The binder covers a patch of a Deinococcus carboxypeptidase regulatory-like domain-containing protein formed mainly by two stretches of loop and strand. One is largely uncharged, with an aromatic ring and valines, while the other is rich in charged and polar side chains. The binder is a nanobody, and both chains are numbered sequentially rather than by an antibody scheme. All structures and effects here are computed, not measured, and reflect how a prediction rates the interface.

Target sequence: MKTFTLATSLVLLAAGAADALTVRGSVAGGNLPPDLRVAGVVVTPFGQVVQEVSSVPVEKGQFSLELPATAPTARAQVALTPQNVNWPGVIDPVQVSGQAQVAELKLFTYRDQNNNGRRDENEQLREVMADVRGANLFVVWVNTDVNVTASKGFQAGLKRGWNAFLVDVGRAVNVQPFADTTVVTVRLGR

Starting nanobody: EVQLVESGGGLVQAGGSLGLSCSASGLTFSDNAMGWYRQAPGKQREFVARITSDGTIYYADTVKGRFTISRDNAKNTVYLQMNSLKPEDTAVYYCSSQLDVDDEYWGQGTLVTVSS

The predicted pose of the binder on its target:
């Protein structure tokens, strides 16, 4: 008899605060390296990497990246200001509804060439884009609830913890929350 | 050994233009973000521009609309086209590449002087 010890109580530990987030995706293309991993990495408003917060293997072209409920380190957090909002679909002017600390997360890949489950020296990060039919995945952590608005209809209501959105940029900007059941497509660079 | 070599600095009159380039070796250029920073005398180094491997571009507010970053992956080179130059743009300009958290490489720098 196989006993499923599903830690449903562990899921409920995060239920009182929506601090955790899971990003499910598939990596486009054939002949993927067998040692490929997807990492969630906090970046500065100017795209500099600061903190890898999670990584998972790509198995059969798919991954499920779980972001921890723990906050990014203080070094990885920045004050939320109109000048620090360089997010997909954000066009000036930008308004923020209050004071907050934020951390933008981007997806990267790397090859775990020695299969130790960690990113070692010489296992370089490669930034990738994730989308659903052209709507870009955007992931951000915030220390308190705050709203961000910008031109062309950008509106994002951020709740304390990790937030994810799909951002579609056309004549107007559409921002929709990312559902846990949504599968993004990750495209490796050329 | 990662090496970044800037060129194209010089003296230019206010309102003029200048193009910088940075040749990179010892890294997989197409996989890495490339950036430009600058440092004026007595000031901290400040961010100017960055272009990621997927082509996302960032600018400091002080240069947006005047400077253009671009890259040529076939030549392992990143460029900074600087237009409408001001005396405040006078600085040593550094090319950078970040390979990992806390693992950032810098060139030797190229001096740009903007006279009024």
């Amino acid at each position: 008899m196989k006993t499923f010890t599903l830690a449903t109580s562990l899921v409920l530990l995060a239920a009182g605060a929506a601090d955790a987030l899971t990003v499910r995706g598939s990596v486009a293309g054939g002949n993927l390296p067998p040692d490929l991993r997807v990492a969630g990495v906090v970046v500065t408003p100017f795209g500099q990497v600061v903190q890898e917060v999670s990584s998972v293997p790509v198995e059969k072209g798919q991954f499920s990246l779980e972001l921890p409920a723990t906050a990014p380190t203080a070094r990885a957090q920045v004050a939320l200001t109109p000048q620090n909002v360089n997010w997909p679909g954000v066009i000036d002017p930008v308004q923020v509804s209050g004071q907050a600390q934020v951390a933008e997360l981007k997806l990267f890949t790397y090859r775990d060439q020695n299969n130790n489950g960690r990113r070692d020296e010489n296992e370089q990060l490669r930034e990738v884009m994730a989308d659903v039919r052209g709507a870009n995945l955007f992931v951000v952590w915030v220390n308190t609830d705050v709203n961000v608005t910008a031109s062309k209809g950008f509106q994002a209501g951020l709740k304390r913890g990790w937030n994810a959105f799909l951002v579609d940029v056309g004549r107007a900007v559409n921002v929709q929350p990312f559902a846990d059941t949504t599968v993004v497509t990750v495209r490796l660079g050329r | 050994e990662v090496q970044l070599v800037e060129s194209g600095g010089g003296l230019v009159q206010a309102g003029g233009s200048l193009g910088l380039s940075c040749s990179a070796s010892g890294l997989t250029f197409s996989d890495n973000a490339m950036g430009w920073y600058r440092q004026a005398p007595g000031k901290q180094r400040e961010f100017v521009a960055r272009i990621t491997s997927d082509g996302t571009i960032y600018y400091a507010d002080t240069v947006k609309g005047r400077f253009t970053i671009s890259r040529d992956n076939a030549k392992n080179t990143v460029y900074l086209q600087m237009n409408s130059l001001k005396p405040e743009d006078t600085a040593v300009y550094y090319c950078s590449s970040q390979l990992d958290v806390d693992d950032e490489y810098w060139g030797q720098g190229t001096l740009v002087t903007v006279s009024s």

Each trial makes its swaps in the working design, the best binder so far, and is compared with it.

Trial 1 swaps N to M at position 32 in CDR1 and D to E at position 54 in CDR2. N32 hydrogen-bonds to target Q124, and D54 rests on target M129, near the like charge of E127. If tested, the pair should come out far ahead of the starting design. M32 lies against Q124, E54 reaches V128 as well as M129, and binder D100 gains packing on target R119 and L125. The longer side chains may fit more snugly and ease the repulsion, though their contributions cannot be separated. Both swaps enter the working design.

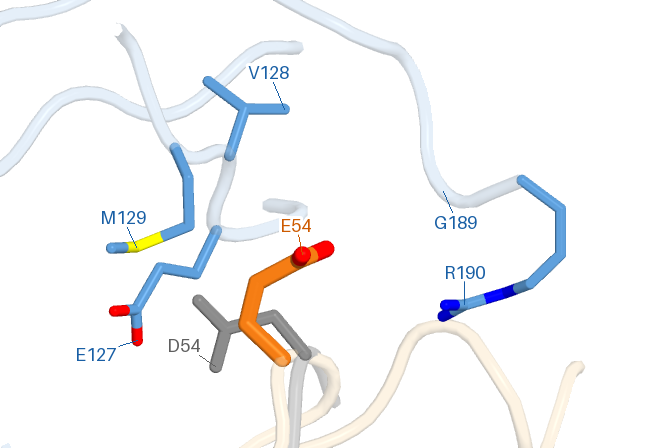
D to E at position 54 beside target E127, V128 and M129, with the old side chain gray, the new one orange and target residues blue. Only one of the repeated predictions is pictured each time, with dashes for its possible hydrogen bonds; some don't hold up in repeat predictions, and the text doesn't count them.

Trial 2 swaps T to L at position 52 and E to R at position 54. These CDR2 residues lie against the target's strand, T52 on E127 and E54 on V128 and M129. Predicted binding is greatly impaired. The model finds no reliable placement for the variant, so there are no new contacts to read. Arginine might seem a good partner for E127, but target R190 is also nearby and could repel it.

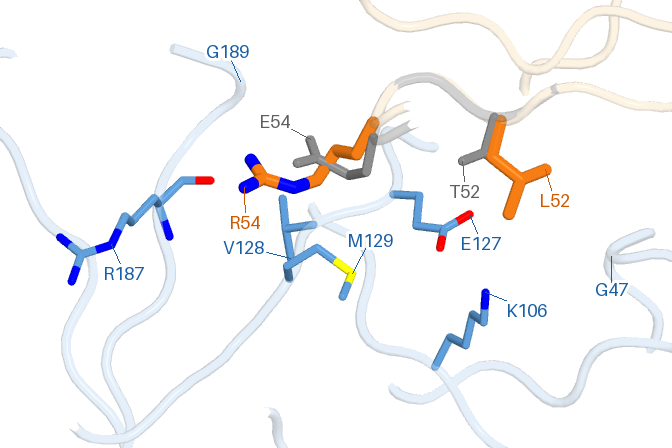
E to R at position 54 and T to L at position 52, overlaid on the earlier pose near target E127, V128 and M129.

Trial 3 swaps T to L at position 28, E to Y at position 54 and Y to I at position 58. T28 grazes target Q124, and E54 contacts V128 and M129. Y58, in CDR2, lies across target P45, F46, G47 and N86 and hydrogen-bonds to K106. The combination is likely very detrimental to binding. Its position on the target is uncertain. Isoleucine offers neither a flat ring nor a hydroxyl, which may be part of the cost.

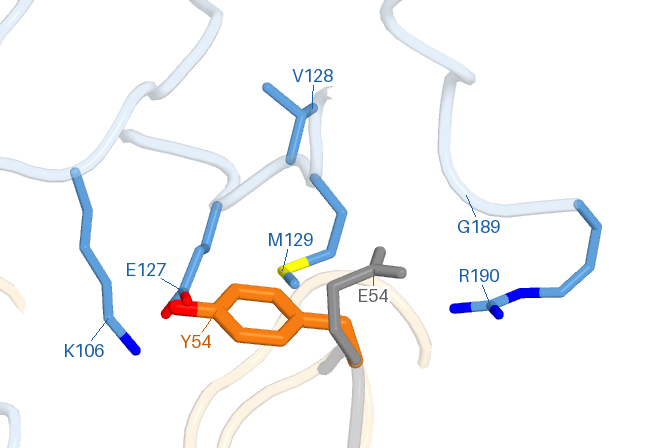
E to Y at position 54, overlaid on the earlier pose near target E127, V128 and M129.

Trial 4 swaps R to K at position 50, Y to F at position 58 and Q to T at position 98. R50 hydrogen-bonds to the target's F46 backbone and leans on G47 and Q48, while Y58 covers the same loop and bonds to K106. Q98, in CDR3, touches target V49 and bonds to its backbone. The computed effect on binding is a large reduction, with no dependable pose. Though mild on paper, each swap removes or shortens a hydrogen-bonding group, so three bonds may be at risk together.

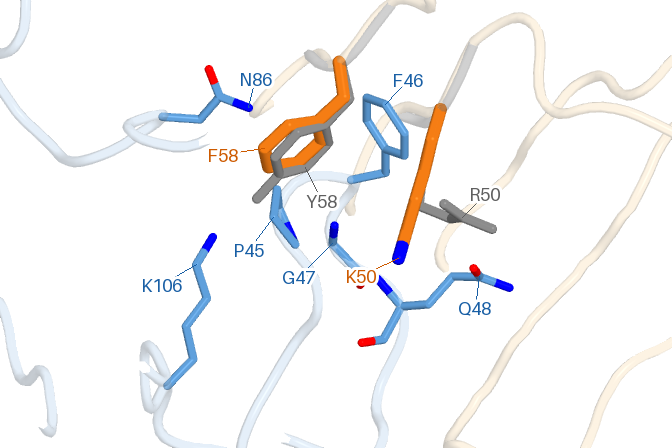
Y to F at position 58 and R to K at position 50, overlaid on the earlier pose near target F46, G47 and K106.

Trial 5 swaps D to S at position 31 in CDR1 and S to R at position 53 in CDR2. D31 forms a salt bridge with target R126, and S53 hydrogen-bonds to the E127 backbone. With these applied, predicted binding is sharply reduced. S31 bonds to Q124, and R53 presses against the like-charged R126. Binder E54 leaves M129 for the E127 backbone, close to that residue's charge. Hydrogen bonds from binder Y37 to target Q48 and from binder L99 to target L125 disappear. Repulsion at R126 may be shifting the whole binder.

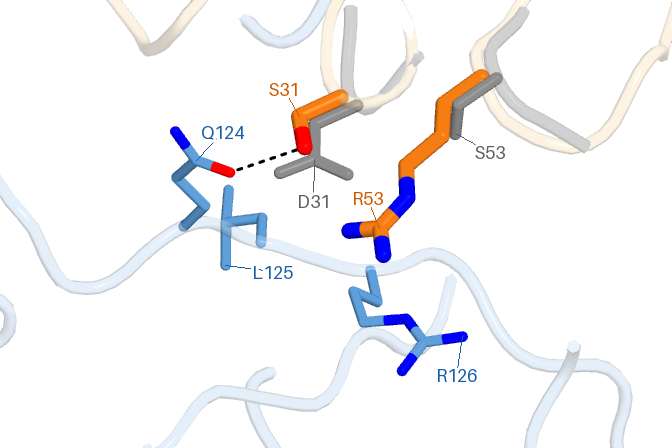
D to S at position 31 and S to R at position 53 near target Q124, L125 and R126, with the old binder overlaid on the new pose.

Trial 6 swaps S to T at position 53, L to I at position 99 and V to W at position 101. S53 bonds to the target's E127 backbone. In CDR3, L99 touches target Q124 and pairs backbone to backbone with L125, and V101 sits on V49 and V50. If tested, this variant should fall far behind the working design. W101 spreads onto target V41, E52 and L125, and binder Q98 gains contact with Q48. However, T53 and I99 only brush the target, both hydrogen bonds are gone, and binder D100 loses L125. The extra packing apparently cannot replace those bonds.

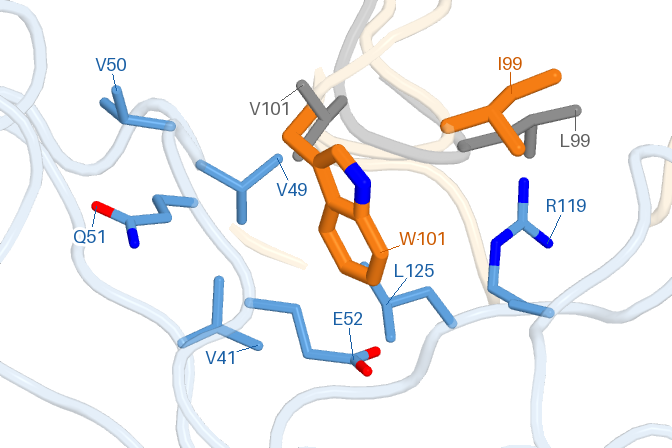
V to W at position 101 and L to I at position 99 near target V41, V49, V50, E52 and L125.

Trial 7 swaps T to S at position 56 in CDR2 and D to L at position 102 in CDR3. Both make only glancing contact, T56 with target K106 and D102 with R75. Binding is predicted to be badly impaired, and the variant cannot be placed with confidence. Such light contacts do not explain the size of the loss, although D102 does form a salt bridge with R75 in the starting design.

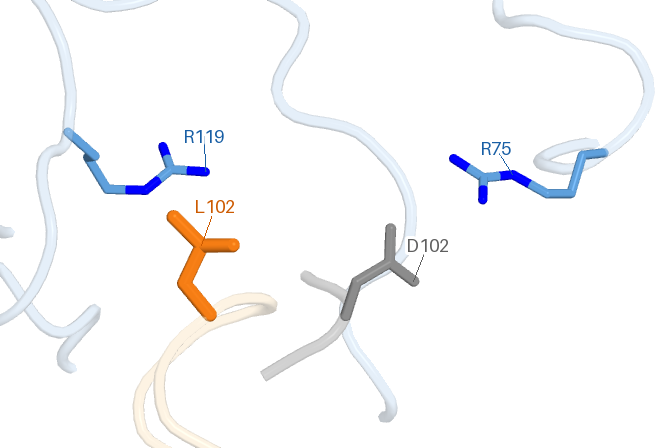
D to L at position 102, overlaid on the earlier pose near target R75 and R119.

Trial 8 swaps S to T at position 30, D to N at position 100 and V to G at position 101. S30 skims target R190, D100 contacts L125 and forms a salt bridge with R119, and V101 rests on V49 and V50. The set is likely to be strongly detrimental to binding. No trustworthy pose emerges. Asparagine lacks the charge for the salt bridge, and glycine removes a hydrophobic contact and may loosen CDR3.

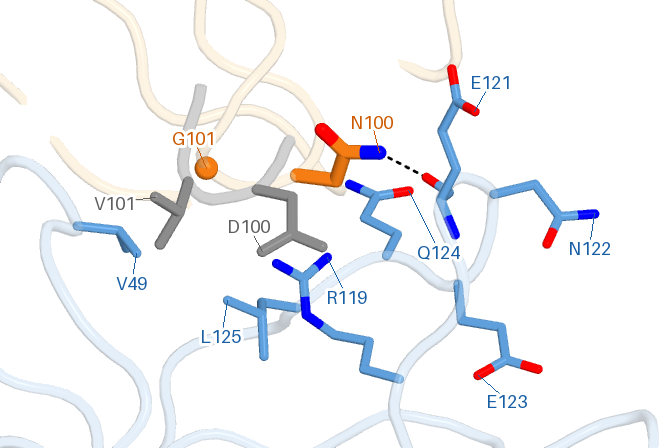
D to N at position 100 and V to G at position 101 near target V49, R119 and L125.

Trial 9 swaps S to E at position 53 and Y to N at position 58. S53 bonds to the target's E127 backbone, and Y58 spans P45 to G47, N86 and K106. The predicted effect is a steep reduction in binding, with the pose unresolved. Glutamate would bring a negative charge close to E127, and asparagine is probably too small to cover what the tyrosine does.

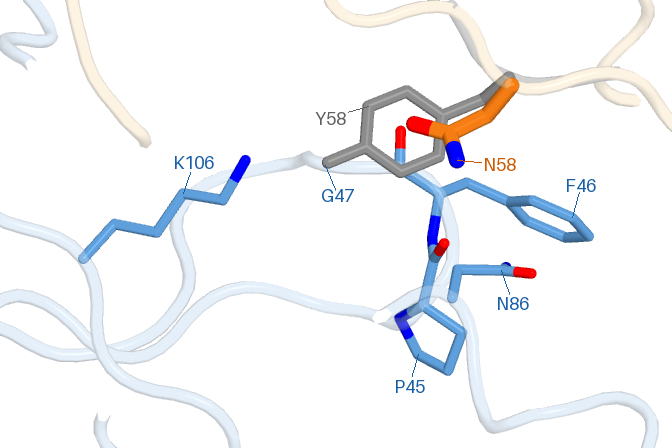
Y to N at position 58, overlaid on the earlier pose near target P45, F46, N86 and K106.

Trial 10 swaps Y to M at position 58, D to R at position 102 and E to H at position 104. Y58 covers the target's F46 loop and bonds to K106, while D102 and E104 lightly touch R75 and Q48, respectively. With these applied, binding is presumably much reduced. The model gives no convincing complex. Methionine cannot reproduce the tyrosine's hydrogen bond, and R102 would face another positive charge in R75.

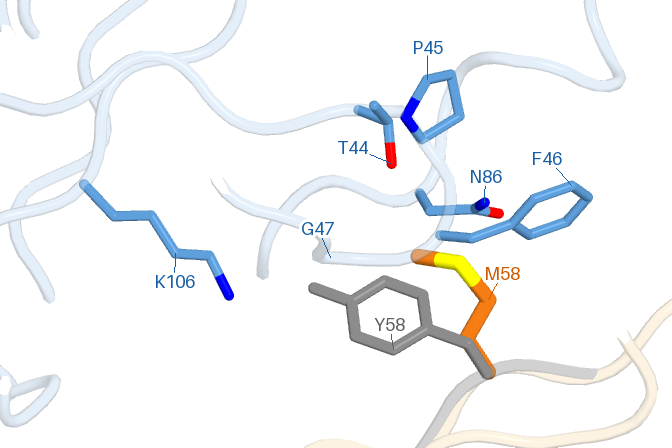
Y to M at position 58, overlaid on the earlier pose near target P45, F46, G47 and K106.

Trial 11 swaps R to S at position 50 and E to K at position 54. R50 holds the target loop from F46 to Q48, and E54 lies on V128 and M129. If tested, the pair should trail the working design by a wide margin. The binder's placement is unreliable. Serine is probably too short to reach the F46 backbone, and lysine repeats the charge reversal of trial 2.

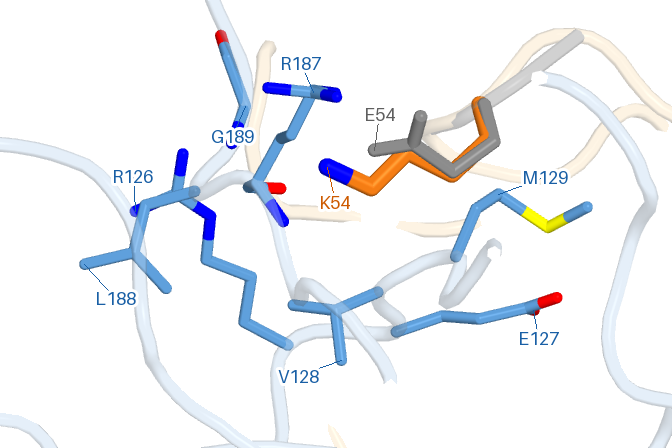
E to K at position 54, overlaid on the earlier pose near target E127, V128, M129 and R187.

Trial 12 swaps R to L at position 50, S to H at position 53 and T to Y at position 56. R50 and S53 bond to the target backbone at F46 and E127, respectively, and T56 grazes K106. Modelled binding is severely impaired, and no clear pose is found. Leucine cannot make the arginine's hydrogen bond, and two new rings may crowd CDR2.

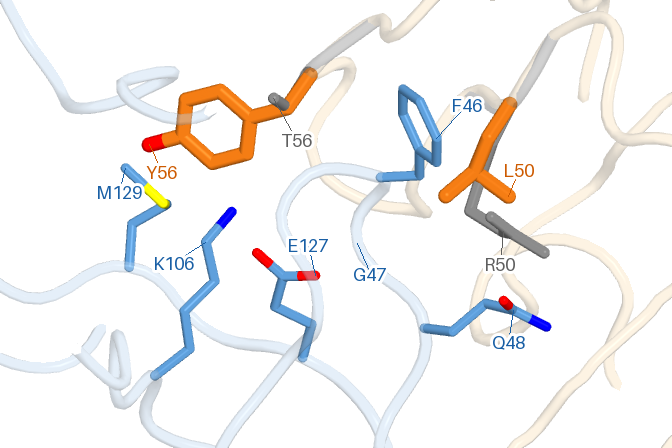
R to L at position 50 and T to Y at position 56, overlaid on the earlier pose near target F46, K106 and E127.

Trial 13 swaps D to E at position 31, Y to R at position 58 and V to Y at position 101. D31 pairs with target R126, Y58 covers the F46 loop and bonds to K106, and V101 contacts V49 and V50. These swaps are likely very harmful to binding. With no credible pose the cause is uncertain, but R58 would put a positive charge beside K106, and Y101 may be too bulky.

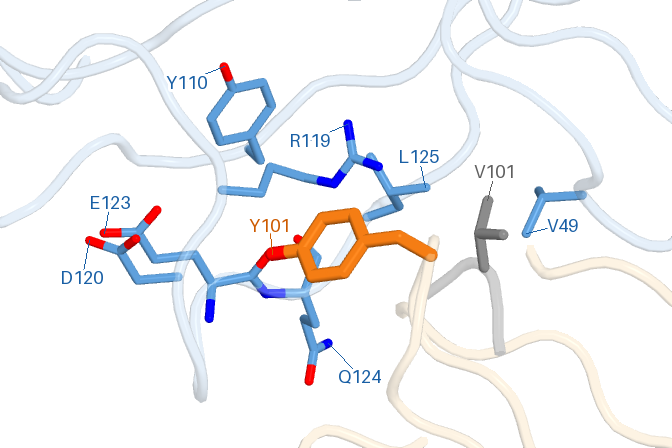
V to Y at position 101, overlaid on the earlier pose near target V49, R119 and L125.

Trial 14 swaps D to Q at position 31, S to N at position 53 and L to K at position 99. D31 has its salt bridge with target R126, S53 bonds to the E127 backbone, and L99 touches Q124 and pairs with the L125 backbone. The computed effect on binding is a large improvement. Q31 still lies against R126, so the salt bridge appears dispensable, and N53 keeps the bond to E127. K99 preserves both of leucine's contacts and adds a hydrogen bond to the target's E121 backbone. A long, positive side chain plausibly suits this acidic loop, though the gain belongs to the three swaps together. All three enter the working design.

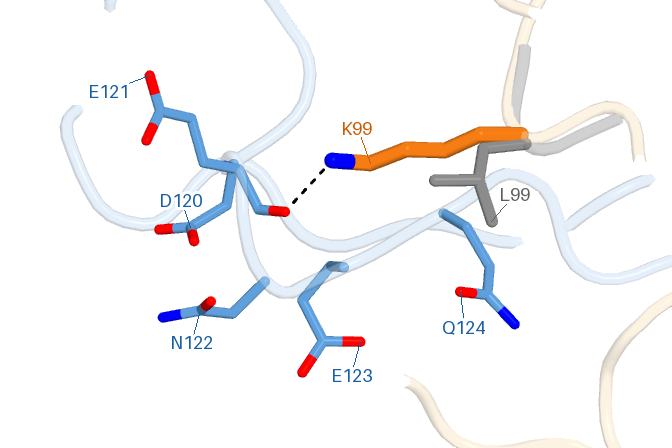
L to K at position 99 beside the target loop from D120 to Q124.

Trial 15 swaps Q to R at position 98 and K to L at position 99. Q98 touches target V49 and bonds to its backbone, while K99 contacts Q124 and bonds to the E121 and L125 backbones. With both applied, predicted binding is greatly reduced. R98 rests on Q48 without the V49 bond, L99 keeps Q124 and L125 but loses E121, and binder R50 slips off G47. The two missing hydrogen bonds are a likely cause, in unknown proportion.

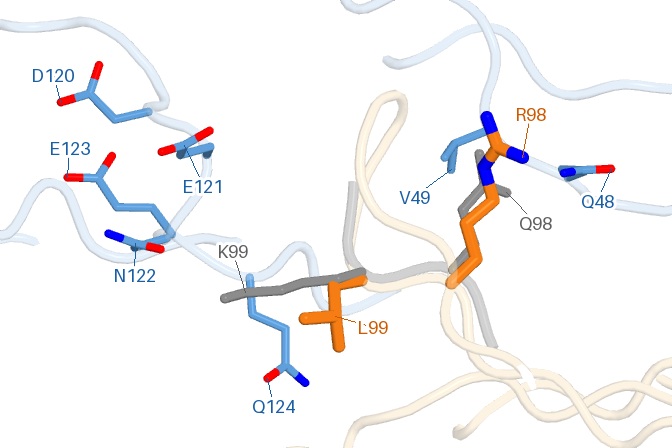
K to L at position 99 and Q to R at position 98 near target Q48, V49, E121 and Q124.

Trial 16 swaps M to S at position 32, Y to W at position 58 and Y to M at position 59. M32 lies on target Q124, Y58 covers the F46 loop and bonds to K106, and Y59 just brushes F46. If tested, this variant should come out far behind the working design. It has no well-defined pose. Serine would give up packing, and tryptophan, though aromatic, is larger than tyrosine and lacks its hydroxyl.

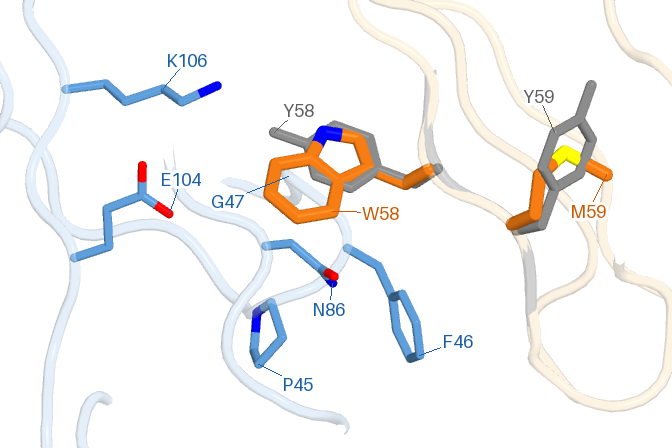
Y to W at position 58 and Y to M at position 59, overlaid on the earlier pose near target P45, F46 and K106.

The best design overall is the one from trial 14, which carries Q31, M32, N53, E54 and K99. It has a confidently modelled interface and is predicted to bind far better than the starting nanobody.

Final sequence: EVQLVESGGGLVQAGGSLGLSCSASGLTFSQMAMGWYRQAPGKQREFVARITNEGTIYYADTVKGRFTISRDNAKNTVYLQMNSLKPEDTAVYYCSSQKDVDDEYWGQGTLVTVSS

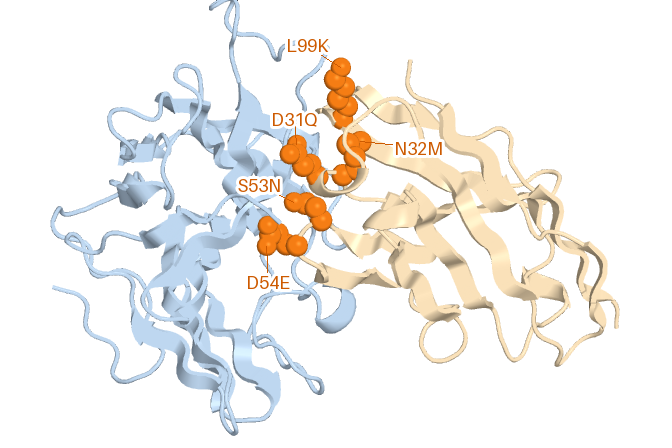
The whole final complex, with the target pale blue, the binder pale orange and the side chains that differ from the start as orange spheres.

The predictions favor a binder that grips both stretches of the target through hydrogen bonds to their backbone. Because swaps always come in groups, each preference is an inference. On the stretch from P45 to V50, they favor binder R50 and Q98 reaching the F46 and V49 backbones, with framework F47 against F46 and a compact hydrophobic V101 on the valines. Binder Y58 supplies both a ring for the loop and a hydroxyl for K106, and every variant that replaces it, R50, Q98 or V101 fares much worse.

On the stretch from R119 to M129, they favor a long, positive K99 reaching E121 and a small polar N53 bonding to the E127 backbone. Binder Q31, M32 and E54 provide flexible side chains to lie against R126, Q124 and M129, respectively, and acidic D100 and D102 pair with target R119 and R75. The predictions disfavor positive charges near the target's arginines or K106, large rings at binder positions 54 and 101, and added packing that costs a backbone hydrogen bond.